Mutating an antibody Fv against a Nocardia PE domain-containing protein

The target, a PE domain-containing protein from Nocardia (possibly just one domain of it): MPDNRHEPILPIPADLYRQTGRLYDRIIEFRDELNRIRSGHFDLADSPQSLAVDDLGEPIRPIDANSAALDALDKAEDQLGQVERAVDEARRFSGRLKLTDQADQQREGRLARQRRTERTR

The starting antibody Fv: VH: EVQLLESGGGLVQPGGSLRLSCAASGFTFSAYYMAWVRQAPGKGLEWVSRIYGRGSSIHYADSVKGRFTISRDNSKNTLYLQMNSLRAEDTAVYYCAGDSKLKNSDGERLYNRVLAHWGQGTLVTVSS VL: DIQMTQSPSSLSASVGDRVTITCRASQSIRNNLAWYQQKPGKAPKLLIYKASNLLTGVPSRFSGSGSGTEFSLTISGLQPDDFATYYCQQFYSFPSTFGQGTKVEIK

Residues are numbered sequentially along each chain, not by an antibody scheme, and antibody residues are labelled heavy or light. Every structure and binding effect here came from building and evaluating computer models, and none was measured.

The site lay on helices of the target and was rich in acidic residues. In the starting model, heavy K101 and R109 formed salt bridges with target D46 and D43, and heavy Y32 rested against target F42. CDR-H2 ran along the target from D64 to D78, while heavy R113 paired with target E77 and D78. The light chain reached a more mixed patch that included target I28, E84 and R85. Each variant was made from the current lead and compared with it, beginning with the starting design.

The first mutation was heavy Y33→E in CDR-H1, where the tyrosine had no stable contact with the target. Introduced into this binder, it was predicted to improve binding. The new glutamate sat near target D74, a pairing of like charges that would normally be unfavorable, so the contacts did not explain the gain. The variant became the current lead, and heavy E33 was carried forward.

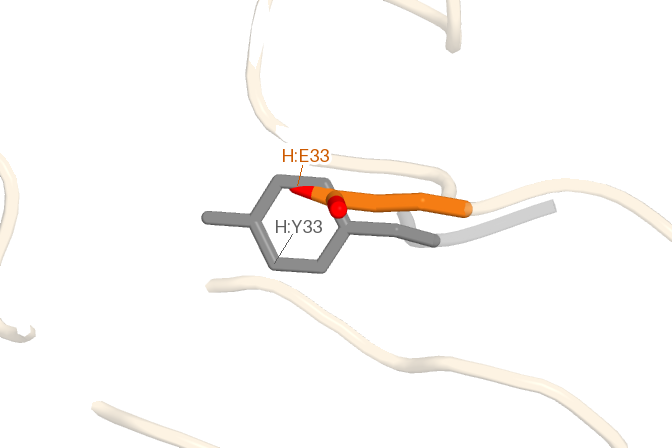
Heavy Y33→E, with the old side chain in gray and the new one in orange; target residues, blue in these close-ups, are too distant to appear here. Throughout, dashed lines are the polar contacts of just the one model drawn; some don't hold up in repeat predictions, and the text doesn't count them.

Light Y92→K replaced a CDR-L3 tyrosine that hydrogen-bonded to target E84 and lay against both E84 and R85. Under this mutation, the predicted affinity fell. The variant could not be placed reliably on the target, so its contacts were unknown. Lysine might seem a natural partner for target E84, but it may have brought a positive charge too close to target R85. The tyrosine stayed.

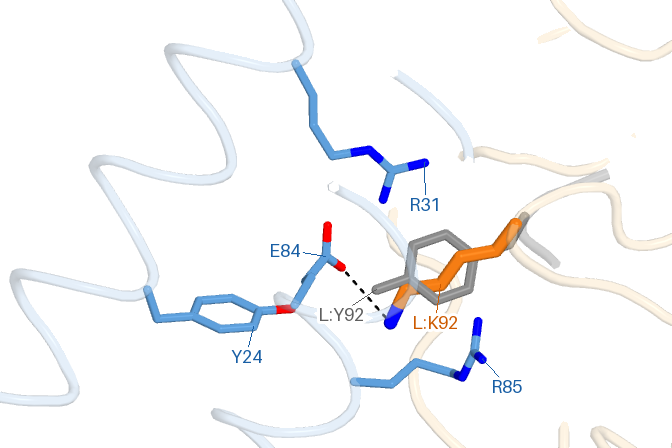
Light Y92→K, shown with target Y24, R31, E84 and R85.

Heavy R54→S shortened a CDR-H2 arginine that, in the current lead, only grazed target D64 and D71. Of the two designs, the better predicted binder was the current lead. Modelling gave no trustworthy arrangement for the serine variant, and the arginine's faint contacts offered little explanation. One possibility is that serine was too small to cover this part of the helix. The mutation was dropped.

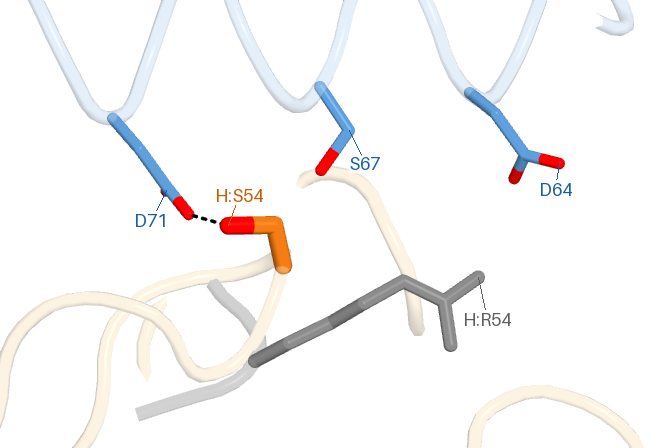
Heavy R54→S, shown with target D64, S67 and D71.

Light Y92→Q put a neutral amide in place of the ring that lay on target E84 and R85 and hydrogen-bonded to E84. Relative to the current lead, it was predicted to be roughly neutral for binding. Glutamine kept the hydrogen bond to target E84, and its backbone bonded to target R31. Elsewhere, light Q27 took over from light S93 against target R85, the backbone of light F94 bonded to target Q82, and heavy T28 lost its bond to the backbone of target A45. These exchanges may have cancelled out, and the lead was unchanged.

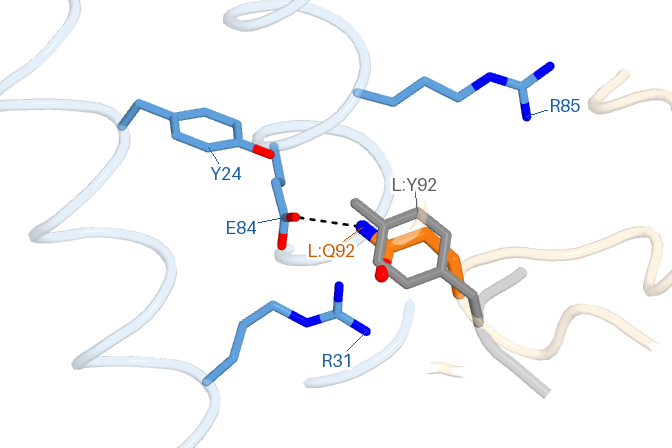
Light Y92→Q beside target Y24, R31, E84 and R85.

Light N53→T altered a CDR-L2 residue with no persistent target contact. In the models, it made for an essentially unchanged binder. Threonine did not engage the target either, which probably explains why the swap mattered so little. Added packing elsewhere, of heavy R109 on target F42 and light R30 on target E84, brought no clear advantage, and the mutation was not kept.

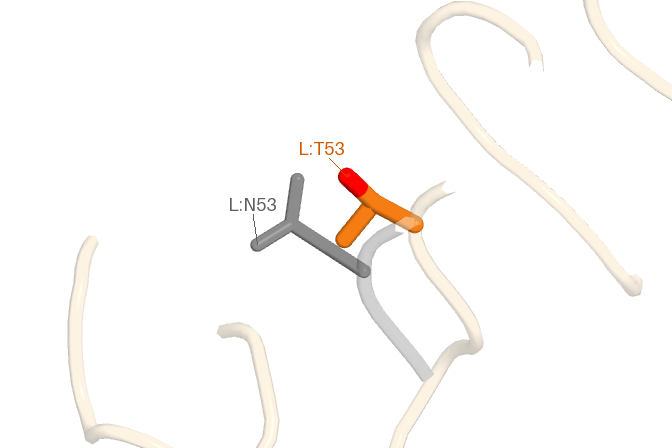
Light N53→T, with no target residue near enough to be drawn.

Light R30→K exchanged one positive residue for another in CDR-L1. The arginine leaned on target I28 and formed a salt bridge with target E84, while sitting near the like charge of target R31. The mutation was predicted to impair binding, and no dependable bound structure emerged. Since the charge was preserved, the likely loss was arginine's longer reach or its flat guanidinium group, which can donate hydrogen bonds in several directions. The lead kept its arginine.

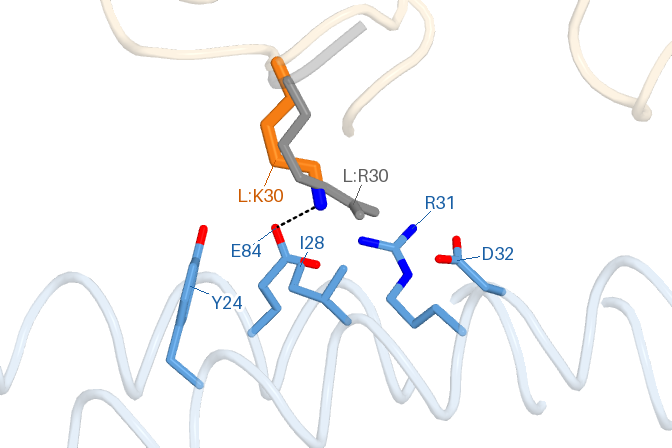
Light R30→K among target Y24, I28, R31, D32 and E84.

Heavy N112→Q added a methylene to a CDR-H3 side chain that just brushed target F42. With this mutation, the computed affinity hardly moved. The glutamine found no lasting contact, suggesting that the original touch had contributed little. The asparagine was retained.

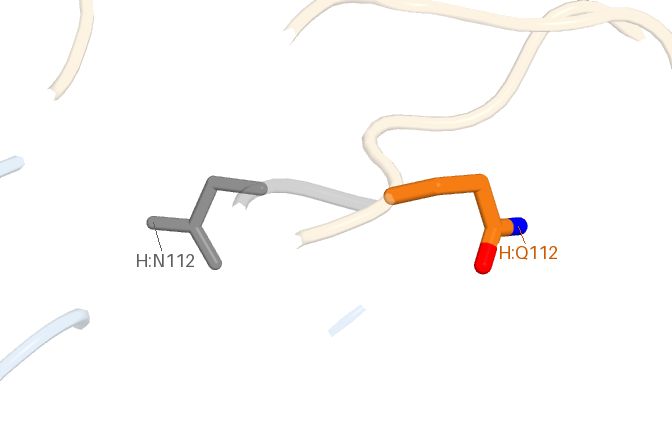
Heavy N112→Q, with the old binder overlaid on the new pose and no target residue close enough to be drawn.

Light Y92→F removed the hydroxyl from the tyrosine that hydrogen-bonded to target E84 and packed against E84 and R85. Between this variant and the current lead, neither was clearly the better predicted binder. Phenylalanine preserved the packing without the hydrogen bond. Elsewhere, heavy R109 gained contact with target F42 and light S93 lost contact with target R85. Taken with the glutamine and lysine variants, this suggested that light position 92 could manage with either a ring or a neutral hydrogen-bonding group, but was poorly suited to a positive charge. Tyrosine remained in the lead.

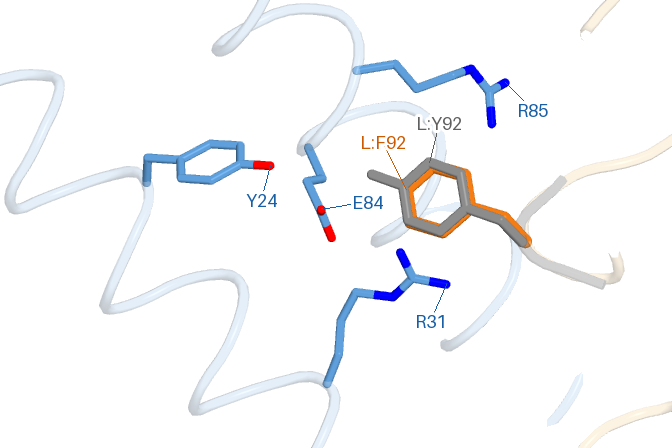
Light Y92→F, shown with target Y24, R31, E84 and R85.

Light N32→W placed a large aromatic side chain in CDR-L1, where asparagine had made no consistent contact with the target. It made for a far better binder in the predictions. The tryptophan packed against target R31 and E77, and the backbone of light Y92 gained a hydrogen bond to target R31. The broad indole ring probably filled space that asparagine had left open. Long charged side chains offer packing surface as well as charge, which can make them good neighbors for an aromatic ring. This variant became the current lead, carrying heavy Y33→E/light N32→W.

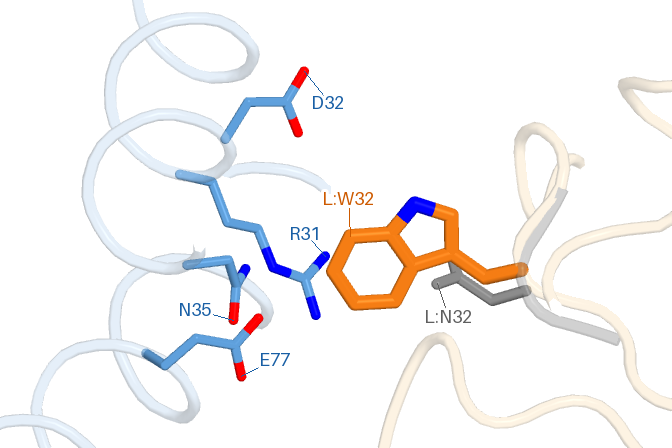
Light N32→W, shown with target R31, D32, N35 and E77.

Light R30→Y introduced an aromatic ring two positions away. In the new lead, this arginine formed salt bridges with target D32 and E84, still touching target I28 and lying near target R31. Under the mutation, the predicted affinity dropped sharply, and the models did not settle on a convincing complex. Tyrosine could in principle cover an isoleucine, but it could not replace the salt bridges. Together with the lysine result, this pointed to a need for both the charge and the shape of arginine. The variant was discarded.

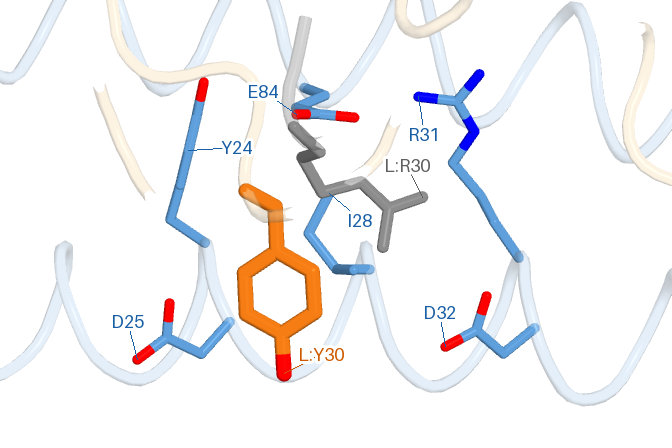
Light R30→Y among target Y24, D25, I28, R31, D32 and E84.

Light W32→Y swapped one aromatic residue for another where tryptophan lay against target R31 and E77. Of the pair, the current lead was expected to bind better. Tyrosine still reached target R31 but no longer E77, and light R30 lost its salt bridge with target D32. The smaller ring was apparently unable to span the same surface, so tryptophan stayed.

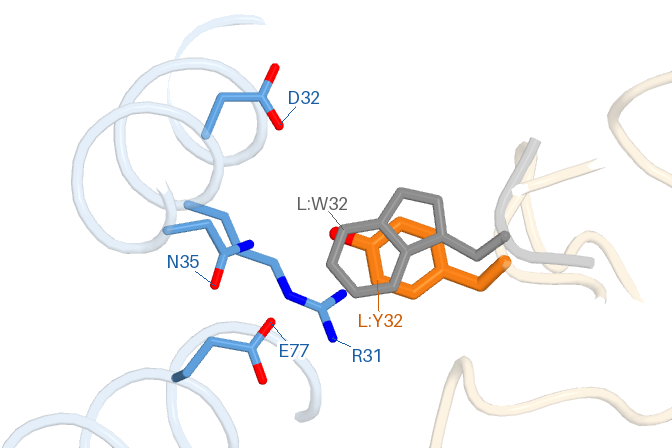
Light W32→Y beside target R31, D32, N35 and E77.

Light S93→Q lengthened a CDR-L3 residue that hydrogen-bonded to target R85 in the current lead. The predictions marked it as detrimental to binding. Glutamine kept that bond and added packing against target R85, but the backbone bond from light Y92 to target R31 disappeared, and heavy R109 replaced heavy Y111 against target S39. The larger side chain may have shifted the neighboring backbone at a cost greater than its local gain. Serine was retained.

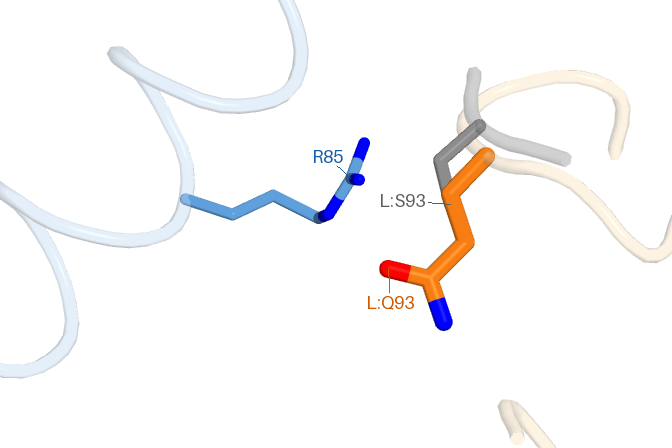
Light S93→Q next to target R85.

Heavy Y52→R brought a positive charge to a CDR-H2 position where tyrosine contacted target F42, L70, D71 and D74. Against this target, it made for a worse predicted binder. Arginine lay along target D71, D74 and K75, bonded to the backbone of D74 and formed a salt bridge with D78. Heavy T28 and S30 also gained contacts. However, the salt bridges from heavy R50 to target D74 and heavy R54 to target D71 were lost, as was the hydrogen bond from heavy H59 to target D78. The long new side chain probably competed with its neighbors for acids they already used, and it was not kept.

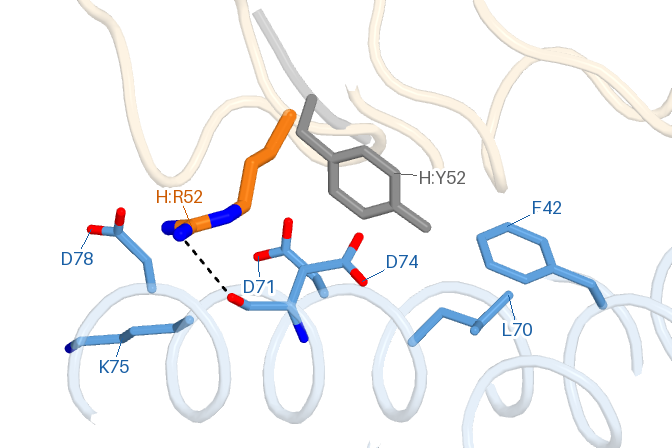
Heavy Y52→R, shown with target F42, L70, D71, D74, K75 and D78.

Heavy Y52→S replaced the same tyrosine, with its packing on target F42, L70, D71 and D74, by a small polar residue. Once introduced, it improved the computed binding. Serine hydrogen-bonded to target D71 and stayed against D74. The backbone of heavy G53 also bonded to target D71, and heavy S30 bonded to target S67. Heavy R54 gave up its salt bridge with target D71 and settled against S67, while heavy R113 no longer sat near the like charge of target R31. A small side chain seemed to let the loop fit the helix more closely. The variant became the current lead.

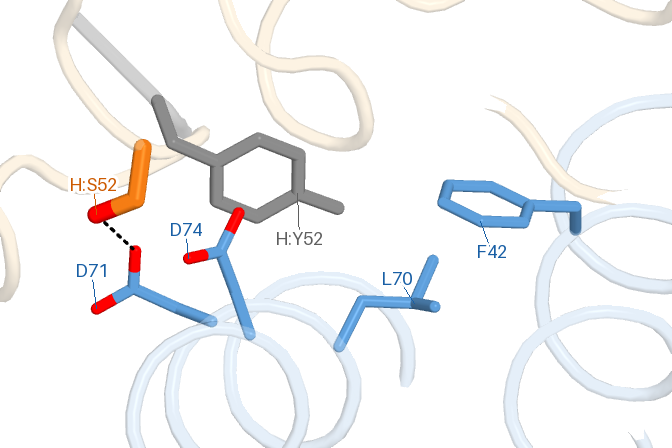
Heavy Y52→S, shown with target F42, L70, D71 and D74.

Heavy R54→L removed the charge from a residue that now lay against target S67, A68 and D71 and bonded to D71 through its backbone. The predicted affinity stayed about where it was. Leucine reproduced those contacts, although heavy S56 lost backbone-mediated bonds with target D71 and heavy S57 lost contact with target K75. Given the serine result on an earlier lead, this position seemed to depend more on bulk than on charge. The mutation was not carried forward.

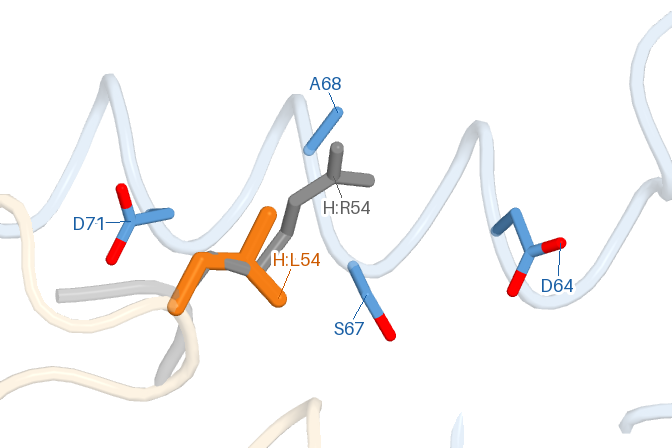
Heavy R54→L beside target D64, S67, A68 and D71.

The best design overall was heavy Y33→E/heavy Y52→S/light N32→W. It was predicted to bind far better than the starting Fv, and its interface was modelled with confidence.

Its sequence: VH: EVQLLESGGGLVQPGGSLRLSCAASGFTFSAYEMAWVRQAPGKGLEWVSRISGRGSSIHYADSVKGRFTISRDNSKNTLYLQMNSLRAEDTAVYYCAGDSKLKNSDGERLYNRVLAHWGQGTLVTVSS VL: DIQMTQSPSSLSASVGDRVTITCRASQSIRNWLAWYQQKPGKAPKLLIYKASNLLTGVPSRFSGSGSGTEFSLTISGLQPDDFATYYCQQFYSFPSTFGQGTKVEIK

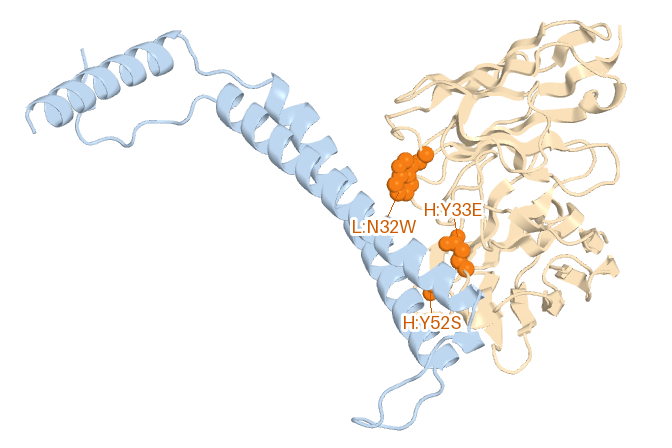
The whole final complex, with the target in pale blue, the binder in pale orange and the side chains that differ from the start as orange spheres.

On the light chain, the predictions favored tryptophan at position 32, spanning target R31 and E77, and arginine at position 30, bridging to target D32 and E84. These positions produced the largest predicted effects, and even the conservative substitutes, tyrosine and lysine respectively, fell short. Light position 92 accepted tyrosine, phenylalanine or glutamine beside target E84, and light position 93 did better with serine than glutamine.

On the heavy chain, the predictions favored a small hydrogen-bonding serine at position 52, with the CDR-H2 backbone gathered around target D71, and a substantial side chain such as arginine or leucine at position 54. They also preferred glutamate to tyrosine at heavy position 33, for no evident structural reason. Heavy R50, R109 and R113 supplied salt bridges in the final model, though none was tested by mutation. Despite the acidic site, the models argued against adding positive charge at heavy 52 or light 92, as well as against shrinking heavy 54 to serine. Above all, they favored side chains sized to the space: large at light 32 and small at heavy 52.